Designing a minibinder for bacterial NADH-dependent butanol dehydrogenase A

Target sequence: MAHNNSCGVGRSQDWTSHDIEHELSALYDVAHGAGLAVTMPAVFKYVMKHNIMRFAQVAVRVWGCSMDFENPEITALEGINAFRNFLISIGMPSNFAELGAKEEDIPTLVQNLCYGNGRDGKIGGFVSLTKSDCEEIYKMMV

Starting binder: MKISKKVVEAVEKFIEKFAKMGELFDDVDPKDAKDLVKYFLEKLKKKGEFTAEEGRFYLKEMKEKLEDILQ

Predicted structure:
């Protein structure tokens, strides 16, 4: 299906959740799908502030949430939580412990993520994420 | 091949939700959806919800369906 989304989130080849997951797979030898179940909700929560209305639209159209027209950030978050809860309901992992990942390894994960593969300390297409951003995102998964 | 209705419904619901998200986000990559479904099916197989033979056939069909939806 052709995609005509004008927000930054989801612009073609924005692999932020994928890139963040790749370091978990590399360090812990976890299945890519297991890692994604943990990274996608965290990344979405972290970046939703950059396009509240798009995330609120997903919440309503995909997850059946009610739109809070005065506080659409509430709706946006409800949608991301619905996504996470759906993944949990079908038995997907939801945190570091379920992946065998360790909070003490976050500095290593961030170093490999932000400086590996020729990167210069930032990742992301929709939102440019610094080392500090990535550290916070990984901490959300603990 | 006879496959549990519960498993079929769960995977179809997953695919439907993921496909709708992909219409609104580019961060939803079809390859990631396939990996999520694959992992979900592996967990169900380990719980004895279906045989390895059933799982291989089912995974193939679901990957094709995902590719058709998420192109």
């Amino acid at each position: 299906m052709a995609h005509n989304n004008s927000c930054g989130v989801g612009r073609s080849q924005d692999w932020t959740s994928h890139d963040i997951e790749h370091e978990l797979s590399a360090l812990y030898d976890v299945a890519h799908g297991a890692g994604l179940a943990v990274t996608m909700p965290a990344v979405f929560k972290y970046v939703m502030k950059h396009n509240i209305m798009r995330f609120a639209q997903v919440a309503v159209r995909v997850w059946g949430c009610s739109m809070d027209f005065e506080n659409p950030e509430i709706t946006a978050l409800e949608g991301i939580n619905a996504f996470r809860n759906f993944l949990i309901s079908i038995g997907m992992p939801s945190n570091f412990a379920e992946l065998g990942a360790k909070e003490e390894d976050i500095p290593t994960l961030v170093q490999n993520l932000c400086y590996g593969n020729g990167r210069d300390g930032k990742i992301g297409g929709f939102v440019s994420l610094t080392k500090s951003d990535c550290e916070e995102i990984y901490k959300m998964m603990v | 091949m006879k496959i549990s209705k519960k498993v079929v419904e769960a995977v179809e619901k997953f695919i439907e939700k993921f496909a709708k998200m992909g219409e609104l986000f580019d961060d939803v990559d079809p390859k990631d959806a396939k990996d999520l479904v694959k992992y979900f099916l592996e967990k169900l197989k380990k719980k004895g919800e279906f045989t390895a033979e059933e799982g291989r056939f089912y995974l193939k069909e679901m990957k094709e369906k995902l590719e058709d939806i998420l192109q």

The site on the target combines a largely hydrophobic helical surface, including Met40, Phe44, Phe55, Val62, Trp63, Phe83 and Ile90, with a polar loop around Arg11 and Asp14. The 71-residue binder meets it with helices 1 and 2 and the loop between them. Every structure and outcome here is computed; nothing has been measured. Each step makes swaps in the incumbent, the best binder so far, and is compared with it.

1. What follows from Phe25Pro in the loop and Ile69Ser in helix 3? Prediction: binding is greatly weakened, and the incumbent stays. Phe25 lay against target Arg54, Phe55 and Val58, whereas Ile69 had no lasting contact. The variant cannot be placed reliably, perhaps because proline restricts the loop's backbone.

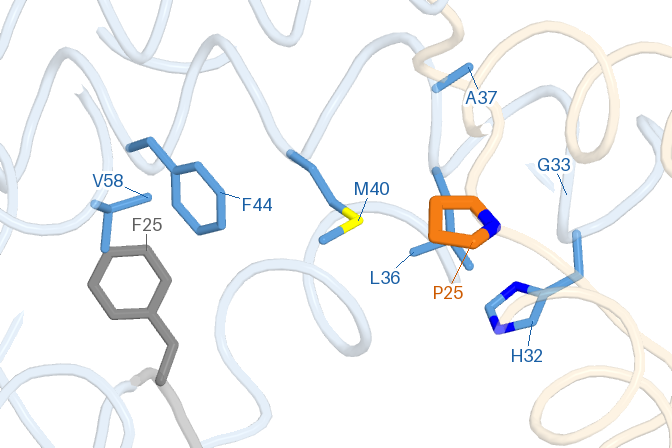
Phe25Pro overlaid on the earlier pose near target Phe44 and Val58, with the old side chain gray, the new one orange and target residues blue. Each close-up shows one of several predicted models, with close polar atoms joined by dashes; the text goes by what most predictions agree on, which may be fewer bonds.

2. How does the binder fare with Phe14Gln and Glu23Arg in helix 1 and Tyr39Pro in helix 2? Prediction: it ranks far worse and is dropped. No dependable pose emerges. Phe14 covered target Phe86, Leu87 and Ile90, Tyr39 rested on target Ala31, Ala34 and Met92, and Glu23 had no regular partner. Losing hydrophobic cover or breaking a helix with proline could each be responsible.

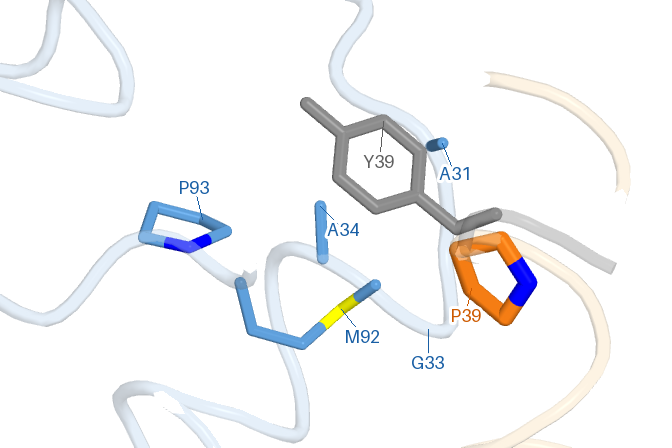
Tyr39Pro beside target Ala31, Gly33, Ala34 and Met92.

3. What do Ala10Ser in helix 1 and Asp27Met in the loop do? Prediction: the modelled interaction gets stronger, and both swaps are kept. Asp27 hydrogen-bonded to target Thr16 and Ser17 but sat near the like charge of target Asp14. Methionine removes that repulsion and nestles against target Phe44, Val47 and Phe126, while binder Asp26 gains a backbone hydrogen bond to target Asp14. Position 10 stays off the interface, making methionine the likelier contributor.

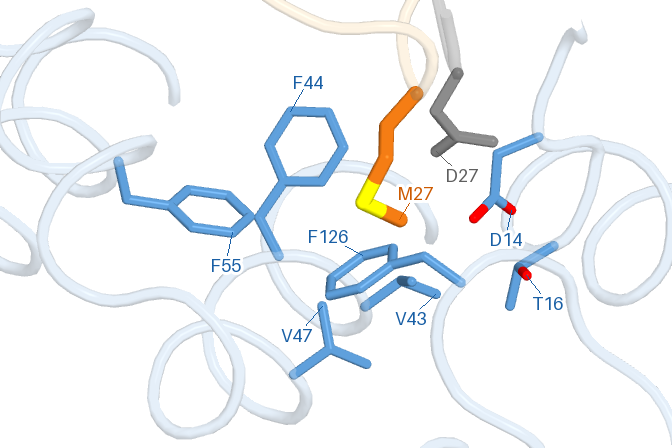
Asp27Met among target Asp14, Phe44, Val47 and Phe126.

4. What about Leu24His in helix 1 with Leu36Asn in helix 2? Prediction: the pair is expected to reduce affinity and is discarded. Histidine still touches target Arg61, but loses leucine's contact with target Val58 and its backbone bond to target Arg54. Asn36 hydrogen-bonds to target Gly33 yet leaves target Leu36 and Ala37. New polar bonds apparently do not repay the lost hydrophobic packing.

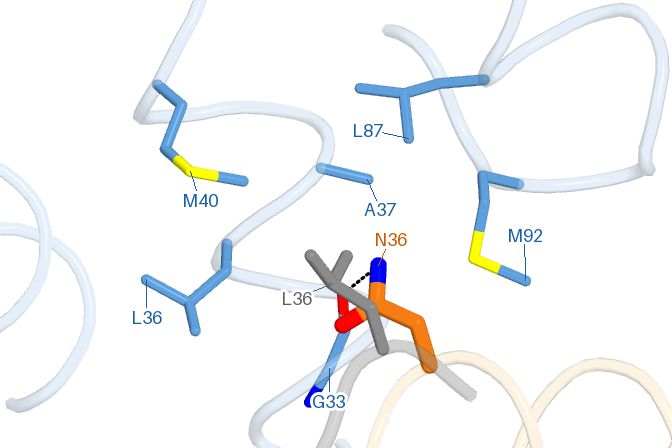
Leu36Asn near target Gly33, Leu36, Ala37 and Met92.

5. How do Asp29Ile in the loop, Pro30Asn in helix 2 and Leu70Ile in helix 3 compare? Prediction: binding is reduced, so none is retained. Asp29 and Pro30 only grazed the target around Gln13, and none of the new residues makes lasting contact. The pose shifts, separating binder Asp26 and Met27 from target Asp14. Pro30 may have helped hold the loop in shape.

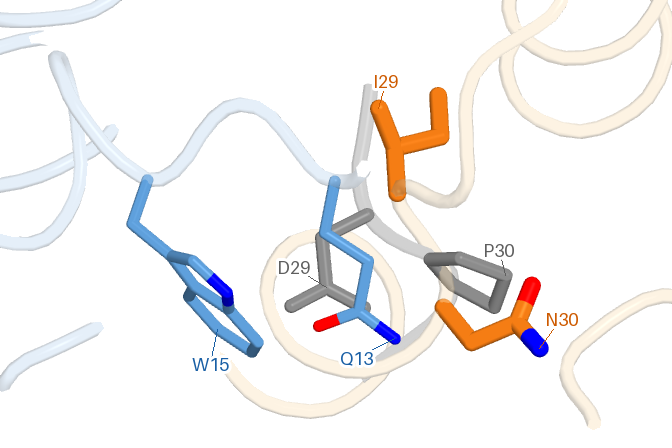
Asp29Ile and Pro30Asn by target Gln13 and Trp15.

6. What comes of Leu24Glu in helix 1, Phe25Thr in the loop and Phe40Tyr in helix 2? Prediction: the variant ranks about the same, and the incumbent stands. Glu24 trades target Val58 for a salt bridge to target Arg61, and Tyr40 adds target Met92 to its contact with Ile90. The smaller Thr25 lets go of target Phe44 and Phe55. Gains and losses may cancel.

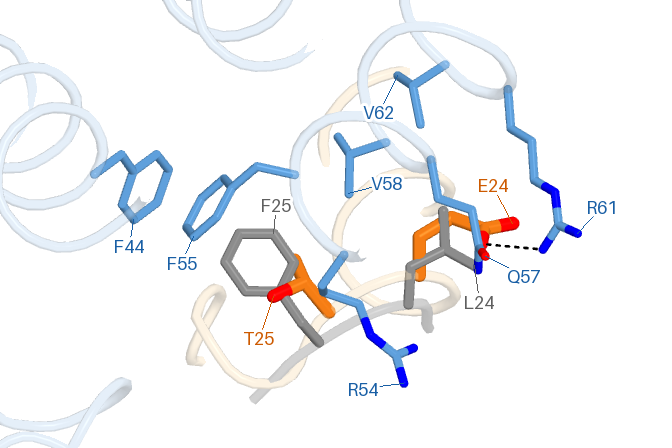
Leu24Glu and Phe25Thr near target Arg54, Phe55, Val58 and Arg61.

7. Where do Lys17Gln in helix 1 and Asp26Gly in the loop lead? Prediction: the modelled interaction gets weaker, and both are set aside. Gln17 stays against target Trp63 but lacks lysine's hydrogen bond to the target's Val62 backbone. Gly26 loses the backbone bond to target Asp14, and binder Met27 slips off target Asp14 and Phe126. Glycine's flexibility plausibly loosens the loop.

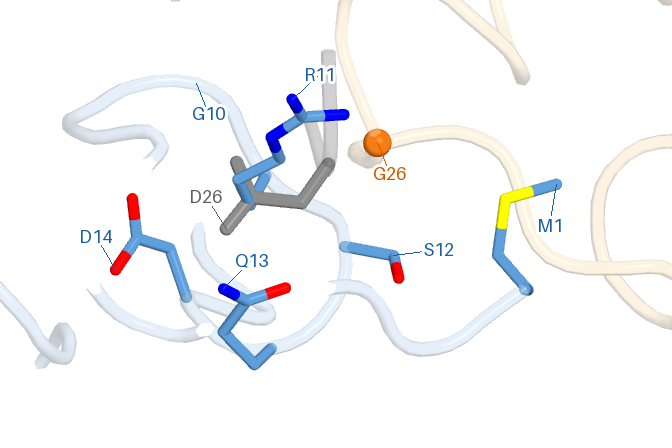
Asp26Gly alongside target Arg11, Gln13 and Asp14.

8. What is the effect of Lys20Glu and Glu23Ala, both in helix 1? Prediction: binding is essentially unchanged, as is the incumbent. Glutamate leans on target Val62 as lysine did, and position 23 remains clear of the target. Charge at these positions seems to matter little.

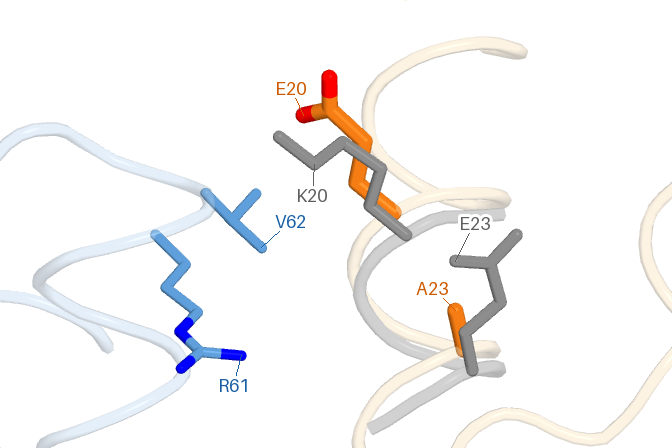
Lys20Glu and Glu23Ala, with target Arg61 and Val62.

9. What happens with Phe25Thr and Asp29Pro, both in the loop? Prediction: the pair is expected to enhance affinity and enters the incumbent. Pro29 settles against target Gln13 and Trp15, which aspartate only brushed. Thr25 keeps just target Phe55 from phenylalanine's broad patch, but binder Asp26 gains a salt bridge to target Arg11. Proline may stiffen the loop in a useful shape, though its share cannot be separated from threonine's.

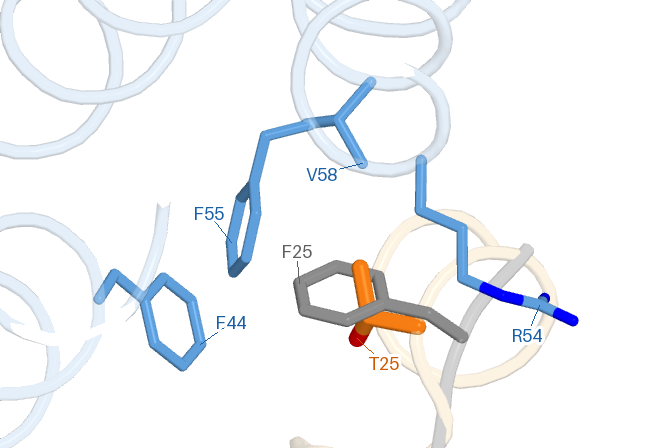
Phe25Thr near target Phe44, Arg54, Phe55 and Val58.

10. How do Lys20Arg in helix 1 and Asp35Glu in helix 2 perform? Prediction: the ranking holds about level, and neither is adopted. Arg20 moves from target Val62 to hydrogen-bond with the target's Arg61 backbone, while Glu35 touches target His32 as aspartate did. Both swaps conserve charge, which may explain the small effect.

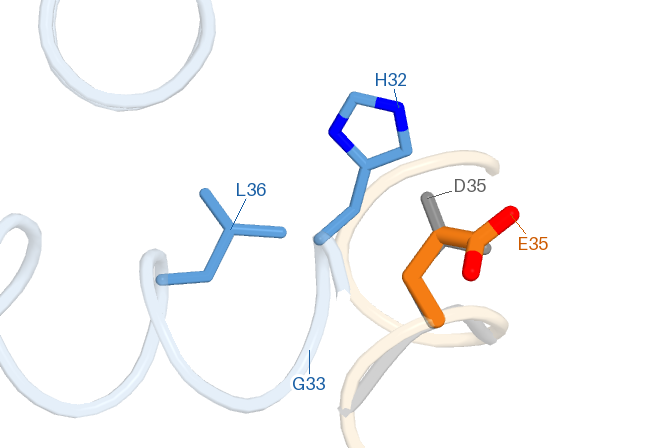
Asp35Glu beside target His32, Gly33 and Leu36.

11. What results from Met21Leu in helix 1 and Leu36Phe in helix 2? Prediction: they weaken binding and are left behind. Met21 reached target Phe44, Val58, Val62, Trp63 and Phe83, of which leucine retains only Val58 and Phe83. Phe36 exchanges target Gly33 for Met92. Branched leucine may fill its pocket less well than flexible methionine, and the ring at 36 may be too bulky.

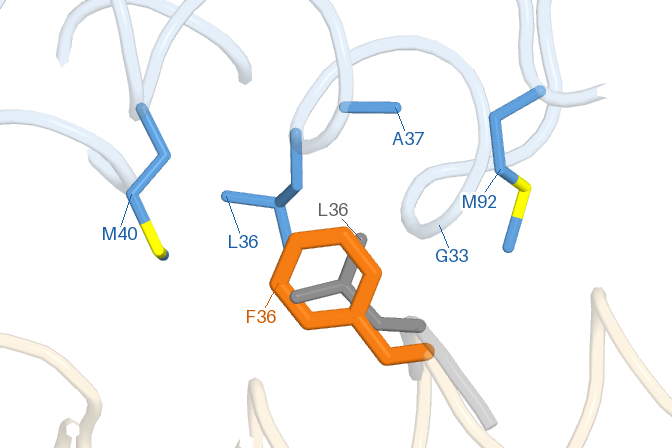
Leu36Phe among target Leu36, Ala37, Met40 and Met92.

12. What do Asp26Glu in the loop and Lys43Ala in helix 2 bring? Prediction: affinity stays much the same, and the incumbent remains. Glu26 preserves the backbone bond to target Asp14 while switching its salt bridge from target Arg11 to Arg54. Ala43 gives up lysine's hydrogen bond to target Gly91, which therefore appears dispensable here.

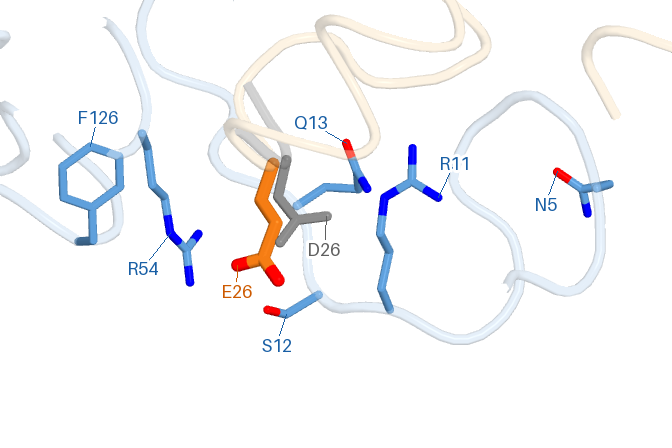
Asp26Glu with target Arg11, Arg54 and Phe126.

13. How does the design respond to Lys17Leu in helix 1 and Thr25Pro in the loop? Prediction: the modelled interaction gets much weaker, and the variant is rejected. Leu17 touches target Val62, Trp63 and Phe83 without lysine's hydrogen bond, while binder Met21 loses target Val62 and Trp63. Pro25 leaves target Phe55 and merely skims Arg54. The echo of step 1 casts suspicion on proline at 25, although neither step isolates it.

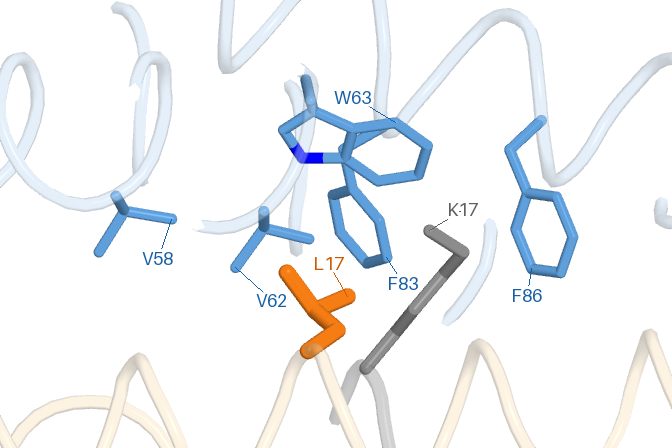
Lys17Leu near target Val62, Trp63, Phe83 and Phe86.

14. What about Lys6Arg in helix 1 with Thr25Leu and Met27Asn in the loop? Prediction: this combination ranks worse and goes no further. Position 6 stays away from the target, and Leu25 adds contact with target Phe44 and Val58. Asn27, however, abandons target Phe44, Val47 and Phe55, taking over binder Asp26's backbone bond to target Asp14. Together with step 3, this suggests that position 27 suits a hydrophobic side chain.

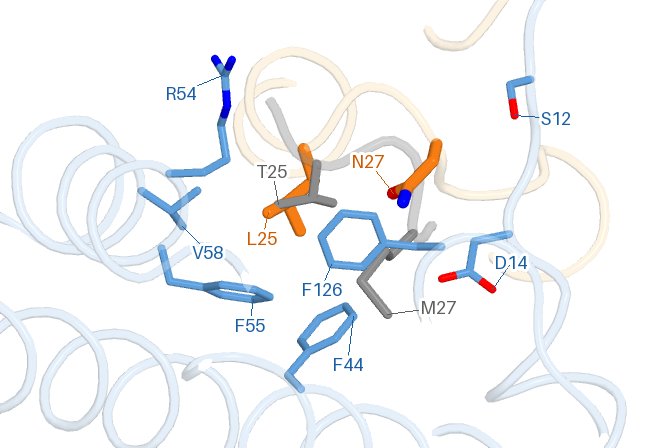
Met27Asn and Thr25Leu near target Asp14, Phe44, Phe55 and Val58.

15. What follows from Phe14Leu and Leu24Glu in helix 1 with Phe40Tyr in helix 2? Prediction: binding is improved, and all three are carried forward. Leu14 keeps target Phe86 and Ile90 but releases Leu87, and Tyr40 touches target Ile90 and Met92 as phenylalanine did. Glu24 replaces packing on target Gln57 and Val58 with a salt bridge to Arg61. That pairing may help, but it also formed in step 6 without a net gain, so the credit remains uncertain.

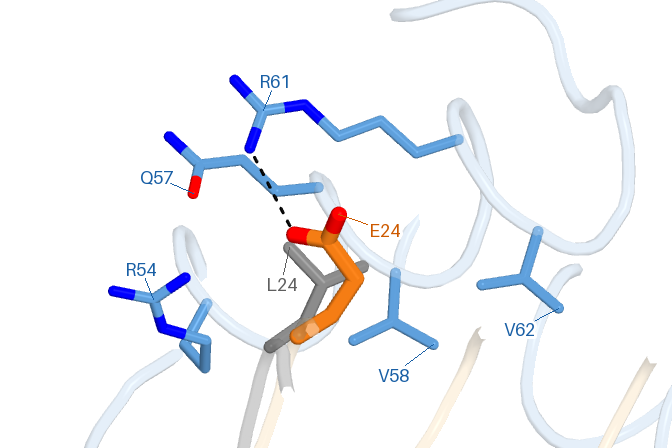
Leu24Glu beside target Arg54, Val58 and Arg61.

16. How do Lys17Ala and Lys20Thr in helix 1 and Leu36Val in helix 2 fare? Prediction: binding is about unchanged, so the incumbent is retained. Ala17 still touches target Trp63, and binder Lys13 takes over the hydrogen bond to target Val62, possibly compensating. Thr20 stays on target Val62. Val36 trades target Ala37 and Met92 for Gly33, suggesting that a smaller aliphatic residue is tolerated.

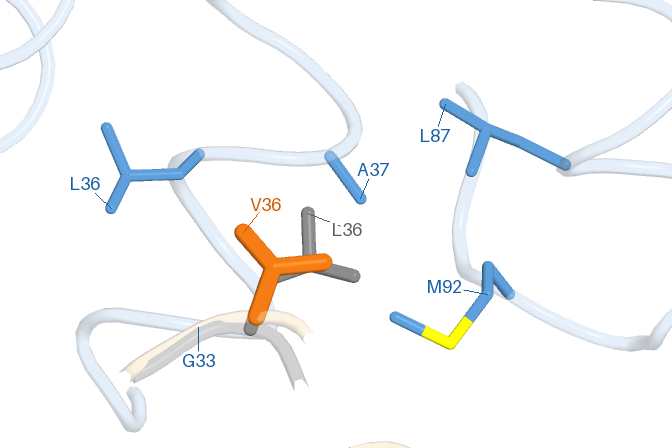
Leu36Val near target Gly33, Leu36, Ala37 and Met92.

17. What comes of Lys13Asp in helix 1 and Leu36Phe in helix 2? Prediction: affinity is sharply reduced, and neither swap is kept. Lys13 lay along target Phe86, and binder Leu36 against target Leu36, Ala37 and Met92. With no trustworthy pose for the variant, contacts cannot settle the cause. Short, charged aspartate may suit an aromatic neighbor poorly, and Phe36 also accompanied the decline in step 11.

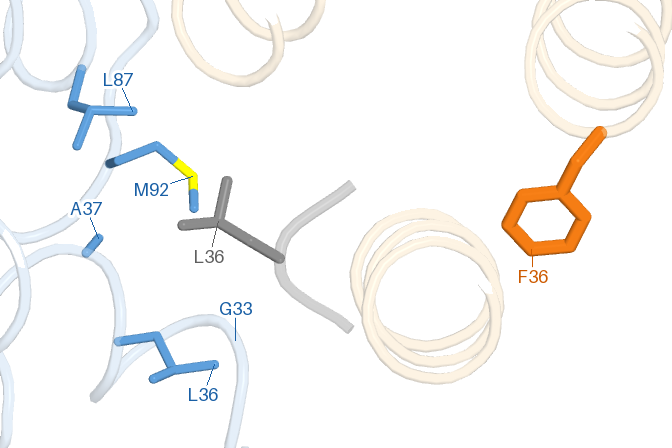
Leu36Phe overlaid on the earlier pose near target Leu36, Ala37 and Met92.

The best design overall comes from step 15 and carries Ala10Ser, Phe14Leu, Leu24Glu, Phe25Thr, Asp27Met, Asp29Pro and Phe40Tyr. It ranks far better than the start, with a confidently predicted interface.

Final binder: MKISKKVVESVEKLIEKFAKMGEETDMVPPKDAKDLVKYYLEKLKKKGEFTAEEGRFYLKEMKEKLEDILQ

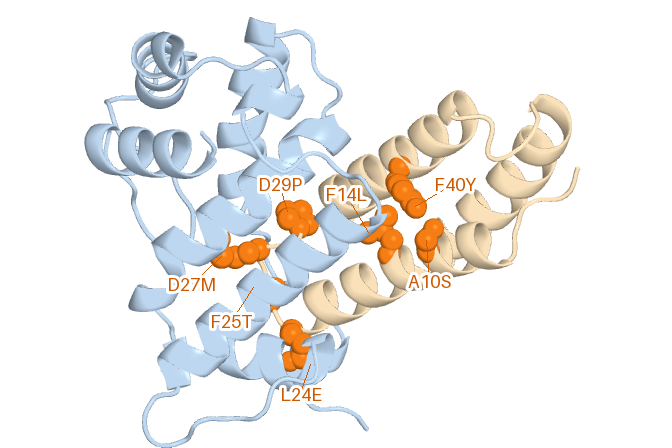
The final complex, with the target pale blue, the binder pale orange and side chains that differ from the start as orange spheres.

For this target, the predictions favor hydrophobic cover from both helices. Binder Leu14, Phe18 and Met21 line the target surface formed by Trp63, Phe83, Phe86 and Ile90, while binder Leu36, Tyr39 and Tyr40 gather around target Met92. A modest aliphatic side chain suits position 36. At the edge, the best design pairs Glu24 with target Arg61 and hydrogen-bonds Lys17 to target Val62, whereas positions 20, 23, 35 and 43 appear forgiving.

In the loop, the predictions favor methionine at 27 against target Phe44 and Val47, an acid at 26 within reach of a target arginine, threonine at 25, and prolines at 29 and 30 by target Gln13. They disfavor variants carrying proline at 25 or 39, glycine at 26, aspartate at 13, leucine at 21, phenylalanine at 36, or polar residues at 14, 27 or 36. Because every swap came with others, these preferences are inferences from combinations.